Interviewer: The target is a bacterial DUF1883 domain-containing protein: MNFLHWEGSAGPCDAIVVTLDHAANVQLLDDLDFSNYRADRSFHYRGGYFRRSPVVLRPPHTGHWHVVIDLGGHAGSVRAGIRVVSNAA

The starting nanobody is: AVQLQASGGGFVQPGGSLRLSCAASGFTVDDYAIGWFRQAPGKEREFVSYIAAYDDDTYYEDSVKGRFTISRDNSKNTVYLQMNSLRAEDTATYYCAASDLNVLRKRHVRYWGQGTQVTVSS

Co-folded model of the target and the binder:
Amino acid sequence: MNFLHWEGSAGPCDAIVVTLDHAANVQLLDDLDFSNYRADRSFHYRGGYFRRSPVVLRPPHTGHWHVVIDLGGHAGSVRAGIRVVSNAA
Amino acid sequence: AVQLQASGGGFVQPGGSLRLSCAASGFTVDDYAIGWFRQAPGKEREFVSYIAAYDDDTYYEDSVKGRFTISRDNSKNTVYLQMNSLRAEDTATYYCAASDLNVLRKRHVRYWGQGTQVTVSS
Repeated sequence: MNFLHWEGSAGPCDAIVVTLDHAANVQLLDDLDFSNYRADRSFHYRGGYFRRSPVVLRPPHTGHWHVVIDLGGHAGSVRAGIRVVSNAA
Repeated sequence: AVQLQASGGGFVQPGGSLRLSCAASGFTVDDYAIGWFRQAPGKEREFVSYIAAYDDDTYYEDSVKGRFTISRDNSKNTVYLQMNSLRAEDTATYYCAASDLNVLRKRHVRYWGQGTQVTVSS
């Protein structure tokens, strides 16, 4: 399945800001859940399906995180930008 | 709190019709992929149908295509499953389900409703 992918360190004092040019699923995953996503197994995530940007994701704890952007298997394309804003209240 | 209230089940003879309702609270039905699964005794819960968030595209399991129609009424915050030409194999507990992704798969169901029984028997 095609997806856009970002990974990096972030925590609750950060905001991961995602810009989209098309409606898409935006999912924040830890390492285990990203592994499960790739293997088509059950996984947990934060986020959902967004029609408007920016999408703001806030990790529940400090760690290594993945942002996965996909169209759920539907045809189309999406372009995205991802920025991490530290100390974002 | 999010709740899905399923209703409309009952007993019907083969060839009959029923309409199931799934009333949502705590979220707007247009923002979610919402649909139905069913579970016959001794079987796993299986996909029946869903309607996509926002764009109203509809999806059906092959065995129900042409007989079942899913629809959404945003004014009542409710999703309906119109079941026509019912057969004995349609007998099951039907569960309303919702996902906050753009697709509805059993492994990604965020919210389940309680079941409503549909029994098709002569």

Designer: Every structure and binding outcome here is computed, with no measurement behind it.

Interviewer: Numbering each chain sequentially, the first step is Arg105 to Tyr in the binder's CDR3 loop. Would that count as affinity maturation?

Designer: No, predicted affinity stays flat. Neither version settles into a reliable position on the target, so there are no contacts to compare. The starting design remains our baseline.

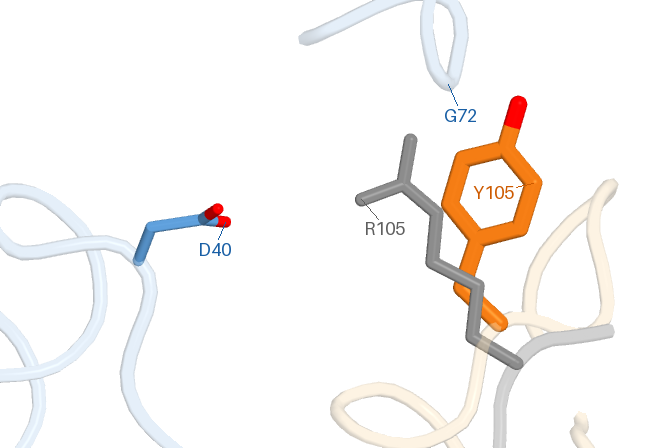
Binder Arg105 to Tyr with target Asp40 and Gly72, showing the old side chain in gray, the new one in orange and target residues in blue. Here and below, any dashes link polar atoms that lie close in one sampled model; the text counts only contacts that most of the models share.

Interviewer: What happens to binding if we go with Tyr54 to Glu in CDR2?

Designer: It is predicted to be roughly unchanged. With either the aromatic ring or the acid, the binder's placement is uncertain, so this says little about what the position prefers. Tyr54 stays.

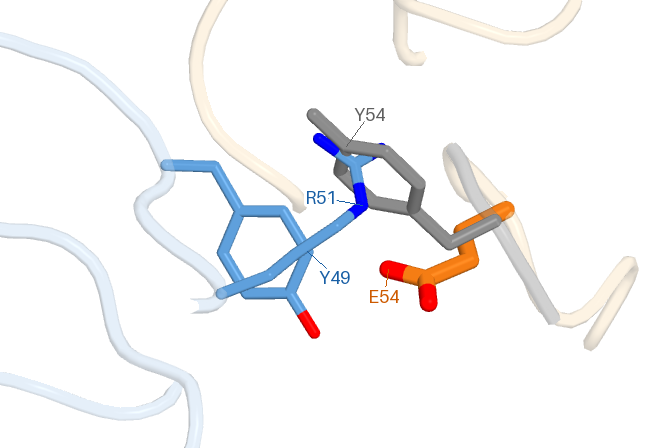
Binder Tyr54 to Glu, with target Tyr49 and Arg51.

Interviewer: Is Asp100 to Ala, in CDR3, likely to strengthen binding?

Designer: Yes, the predicted gain is large. The binder now takes up a credible position, with the Ala100 backbone hydrogen bonding to target Tyr45 and to the backbone of target Tyr49. Since these are main-chain bonds, I infer that a small methyl group lets the loop come close where a larger, charged aspartate does not. Ala100 enters the baseline.

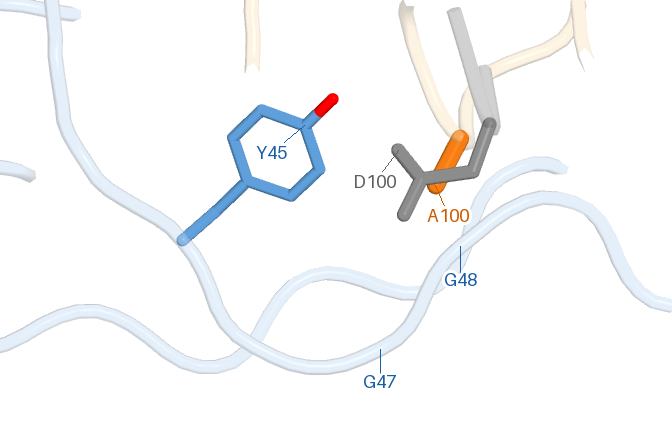
Binder Asp100 to Ala, with target Tyr45, Gly47 and Gly48.

Interviewer: Is the variant with Asn102 to Tyr, also in CDR3, predicted to be the better binder?

Designer: No, it is predicted to be far worse. The Asn102 side chain hydrogen bonds to target Asn25 and the backbone of target Leu71. Tyrosine keeps the main-chain bond to Asn25 and the packing against target Tyr49, but loses both side-chain bonds. It adds contact with target His74, and binder Arg107 and His108 gain contacts too, yet these apparently cannot make up for the amide. We keep Asn102.

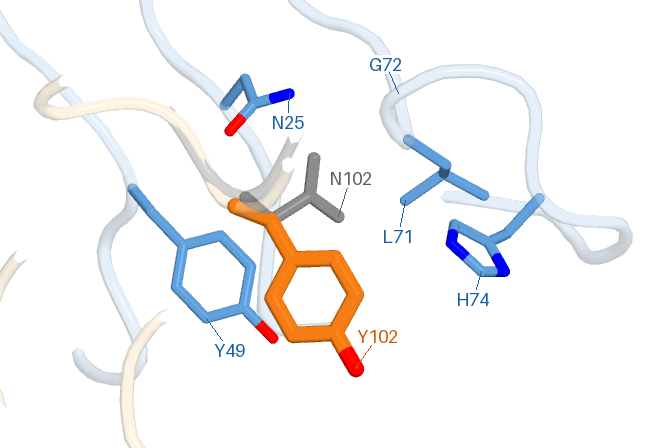
Binder Asn102 to Tyr, with target Asn25, Tyr49, Leu71, Gly72 and His74.

Interviewer: Would Asp30 to Arg, in CDR1, be an affinity-maturing replacement?

Designer: No, modelled affinity stays about level. Asp30 has no lasting contact with the target, and arginine puts a positive charge near target Arg51. That pairing offers no attraction, though it carries no evident cost either. The baseline is unchanged.

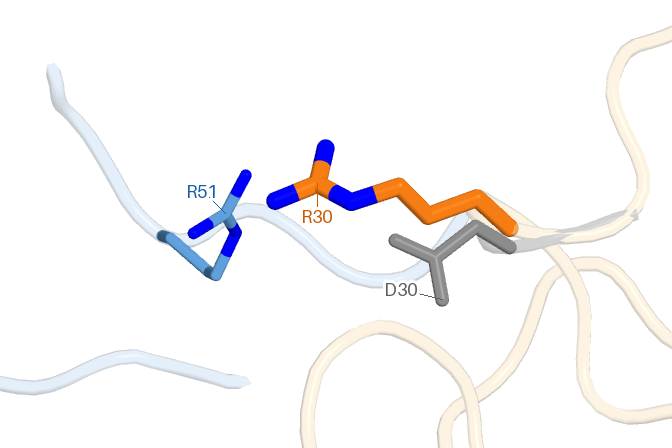
Binder Asp30 to Arg, with target Arg51.

Interviewer: What does Arg110 to Gln, in CDR3, do to binding?

Designer: Predicted binding gets weaker. Arg110 lies against target Tyr45 and hydrogen bonds to the target backbone at Tyr45 and Gly47. Glutamine retains only the packing, and binder His108 also loses its backbone bond to Tyr45. Arginine's reach and multiple donors probably suit these backbone carbonyls, so it stays.

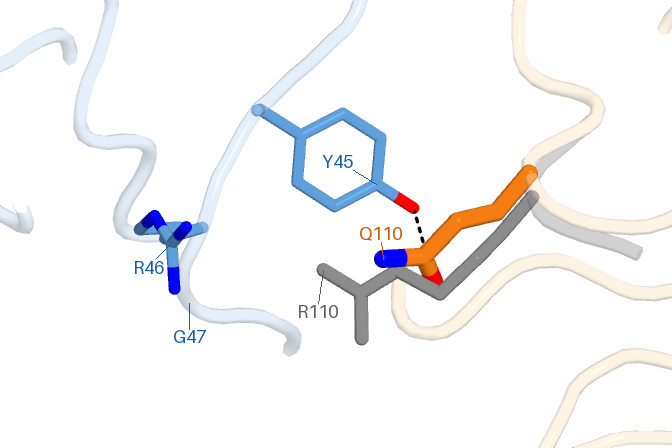
Binder Arg110 to Gln, with target Tyr45, Arg46 and Gly47.

Interviewer: Is binder Ala100 to Asn likely to tighten binding?

Designer: No, it is expected to weaken it greatly. Asparagine packs against target Tyr45 and hydrogen bonds to it and to the target Gly47 backbone. But the bond from its own backbone to Tyr45 goes, as do the bonds that binder Ser99, His108 and Arg110 make to that residue. The new side chain seems to gain its contacts at its neighbours' expense, and we retain alanine.

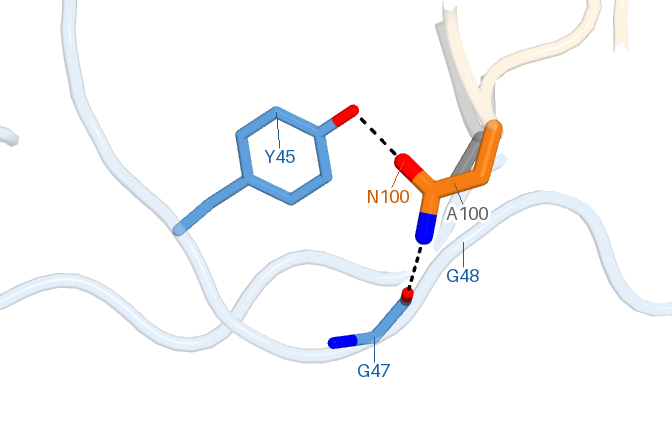
Binder Ala100 to Asn, with target Tyr45, Gly47 and Gly48.

Interviewer: Next is Leu101 to Gly in CDR3. Is that predicted to be the better binder?

Designer: No, much worse. Leu101 nestles against target Asn25, Gln27, Tyr45 and Gly48, and with glycine the binder no longer has a dependable placement. Removing the side chain takes away that packing and probably loosens the loop as well.

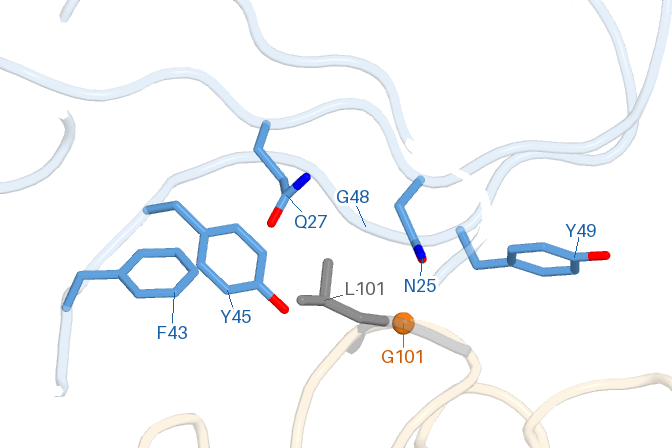
Binder Leu101 to Gly, with target Asn25, Gln27, Phe43, Tyr45, Gly48 and Tyr49.

Interviewer: From the same baseline, would Leu101 to Ile mature affinity?

Designer: No, it sharply erodes predicted affinity, and the binding arrangement again becomes uncertain. Isoleucine matches leucine in size and is similarly hydrophobic, but it branches closer to the backbone. That suggests shape matters here, either for fitting the target or for the loop's conformation.

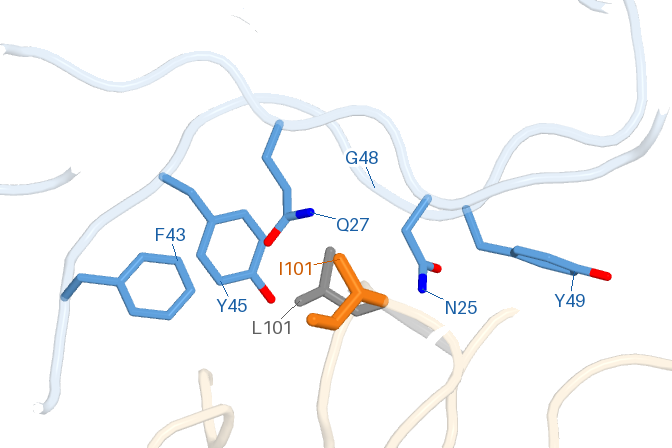
Binder Leu101 to Ile, with target Asn25, Gln27, Phe43, Tyr45, Gly48 and Tyr49.

Interviewer: And what happens with binder Leu101 to Asn?

Designer: Computed binding gets far weaker. Asparagine touches target Asn25 and makes a backbone hydrogen bond to target Tyr45, but leucine's packing against Gln27, Tyr45 and Gly48 is gone. It branches where leucine does, so a similar outline seems insufficient when the tip is polar. Leu101 stays.

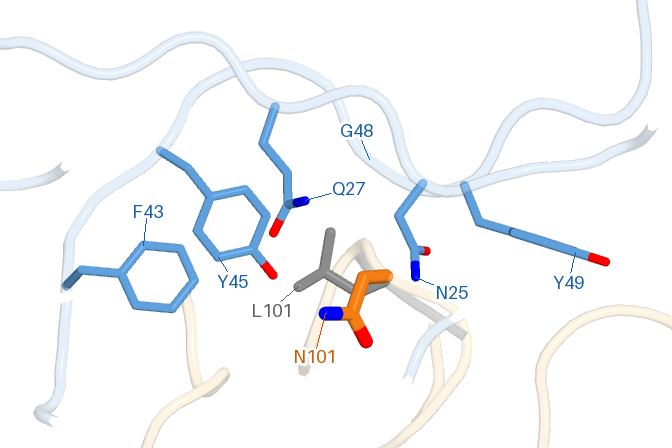
Binder Leu101 to Asn, with target Asn25, Gln27, Phe43, Tyr45, Gly48 and Tyr49.

Interviewer: Is His108 to Asn, in CDR3, likely to strengthen binding?

Designer: Yes, predicted binding improves. Both residues rest against target Phe43 and bond through their backbone to target Tyr45, so the contacts at this position do not explain the gain. Elsewhere, binder Asn102 now packs against target Asn25, binder Val103 meets target His74, and binder Arg107 forms a backbone-to-backbone bond with Phe43. The smaller residue may let the whole loop seat more closely. Asn108 joins Ala100 in the baseline.

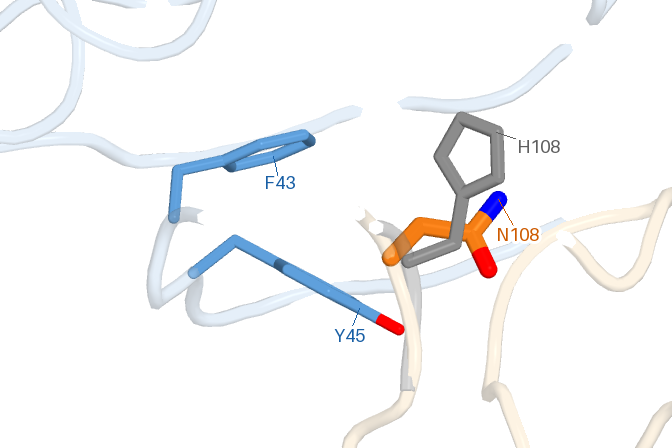
Binder His108 to Asn, with target Phe43 and Tyr45.

Interviewer: On that baseline, is the Ala100 to Ile variant predicted to bind better?

Designer: No, far worse. Isoleucine packs against target Tyr45 and Gly48 and keeps the backbone bond with Tyr49, but loses the one to Tyr45. Binder Arg107 loses its backbone bond with target Phe43, binder Asn108 its packing there, and binder Arg110 its bond to target Gly47. The branched side chain plausibly shifts the loop, and we stay with alanine.

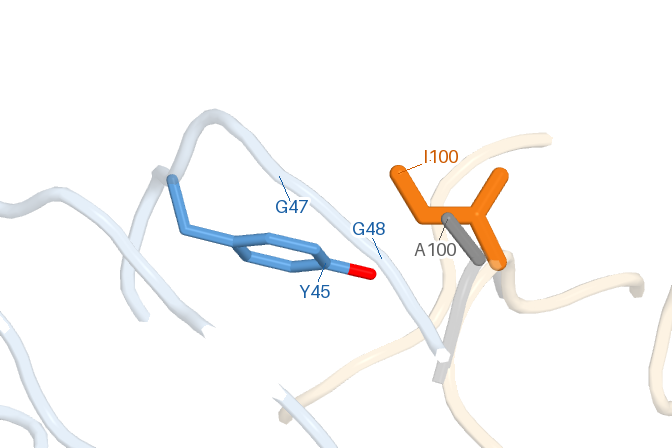
Binder Ala100 to Ile, with target Tyr45, Gly47 and Gly48.

Interviewer: Would Arg107 to Lys, in CDR3, be considered an affinity-maturing step?

Designer: No, predicted affinity holds about steady. Lysine preserves the salt bridge to target Asp40, the packing against Asp40 and Ser42, and the backbone pairing with Phe43. It gives up arginine's bond to the target Tyr37 backbone and its packing against Phe43, while binder Arg105 gains a salt bridge to Asp40. Those changes may cancel out. The baseline keeps Arg107.

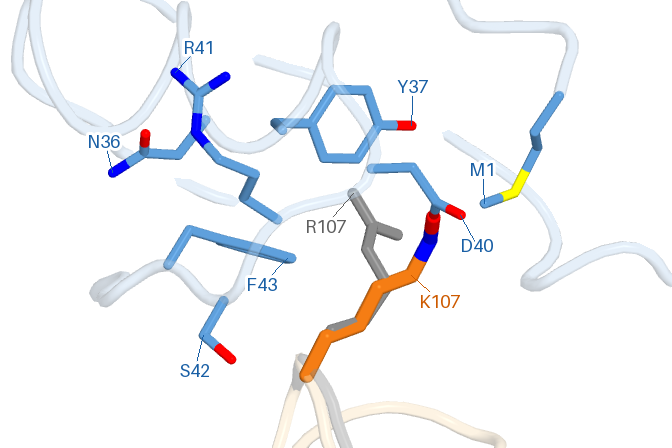
Binder Arg107 to Lys, with target residues including Tyr37, Asp40, Ser42 and Phe43.

Interviewer: How does binding respond to binder Leu101 to Phe?

Designer: It weakens in the prediction, though less severely than with the other replacements here. Phenylalanine keeps all of leucine's partners and also reaches target Phe43, while binder Asn102 stops packing against target Asn25. A large hydrophobic ring seems to do part of leucine's job but may disturb its neighbour. We keep leucine.

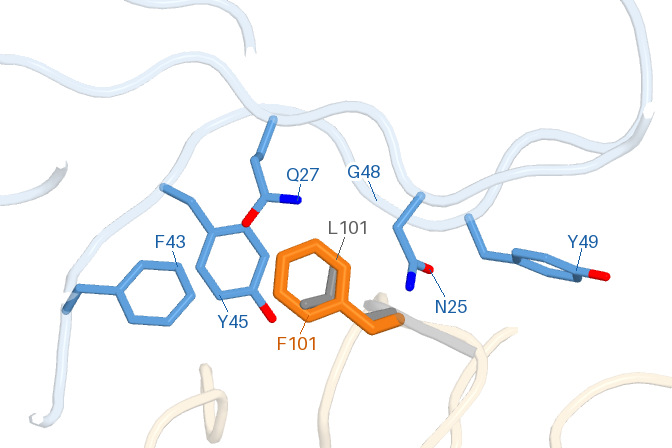
Binder Leu101 to Phe, with target Asn25, Gln27, Phe43, Tyr45, Gly48 and Tyr49.

Interviewer: Is binder Ala100 to Ser likely to make binding stronger?

Designer: No, a large drop is predicted. Serine keeps both of alanine's backbone bonds and adds hydrogen bonds to target Tyr45 and the target Gly47 backbone. However, binder Arg110 loses both its packing against Tyr45 and its bond to that residue's backbone. Even a hydroxyl may be enough to unsettle the arginine, so serine is not carried forward.

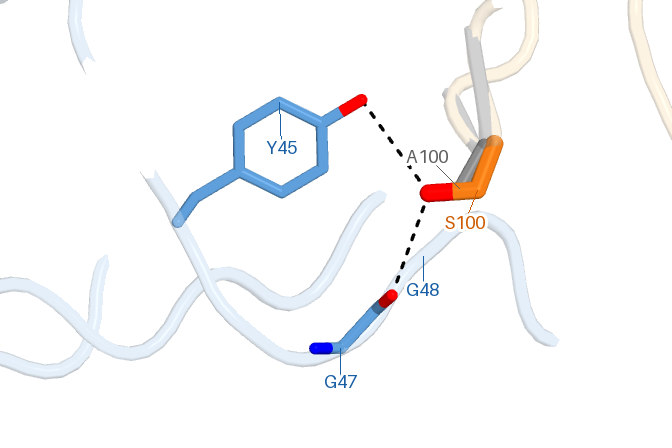
Binder Ala100 to Ser, with target Tyr45, Gly47 and Gly48.

Interviewer: Is the variant with Ala100 to Leu predicted to be the better binder?

Designer: No, it is predicted to be worse. Leucine holds both backbone bonds and leans on target Tyr45, while binder Arg110 loses its packing there and its bond to target Gly47. Leucine costs less than serine, so size alone cannot explain this position. Every replacement of Ala100 does strip some contact from Arg110, which may be the shared problem.

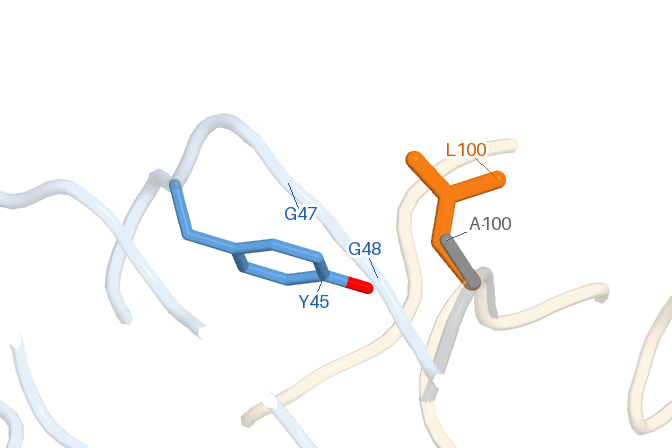
Binder Ala100 to Leu, with target Tyr45, Gly47 and Gly48.

Interviewer: Which design comes out best overall?

Designer: The one combining Asp100 to Ala with His108 to Asn. It is predicted to bind far better than the start, and its interface is modelled with confidence.

Its sequence is: AVQLQASGGGFVQPGGSLRLSCAASGFTVDDYAIGWFRQAPGKEREFVSYIAAYDDDTYYEDSVKGRFTISRDNSKNTVYLQMNSLRAEDTATYYCAASALNVLRKRNVRYWGQGTQVTVSS

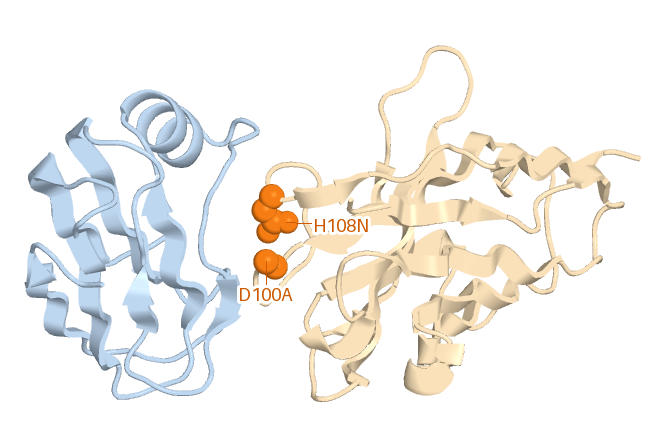
The whole final complex, with the target in pale blue, the binder in pale orange and the side chains that differ from the start as orange spheres.

Interviewer: What does this target want from a binder?

Designer: The predictions favor a CDR3 that lies along the target from Phe43 to Tyr49, with many backbone hydrogen bonds and target Tyr45 at the centre. On the binder, they favor alanine at 100, leucine at 101 for hydrophobic packing of a particular shape, and asparagine at 102 to bridge target Asn25 and Leu71. Asparagine is preferred to histidine at 108, and arginine to glutamine at 110, where it reaches the target backbone. At 107, either arginine or lysine supplies a positive charge for target Asp40.

Binder Tyr54 also rests against target Tyr49 and Arg51, and binder Ser99 and Val103 contact target Tyr45 and His74 respectively, but their preferences are untested in a well-placed binder.

The predictions argue against charge, polar groups or added bulk at binder position 100, against removing or reshaping Leu101, and against trading away the side-chain hydrogen bonds of Asn102 or Arg110. Several replacements gain contacts of their own and still lower predicted binding, so the favored side chains are those that also leave the rest of the loop's contacts in place.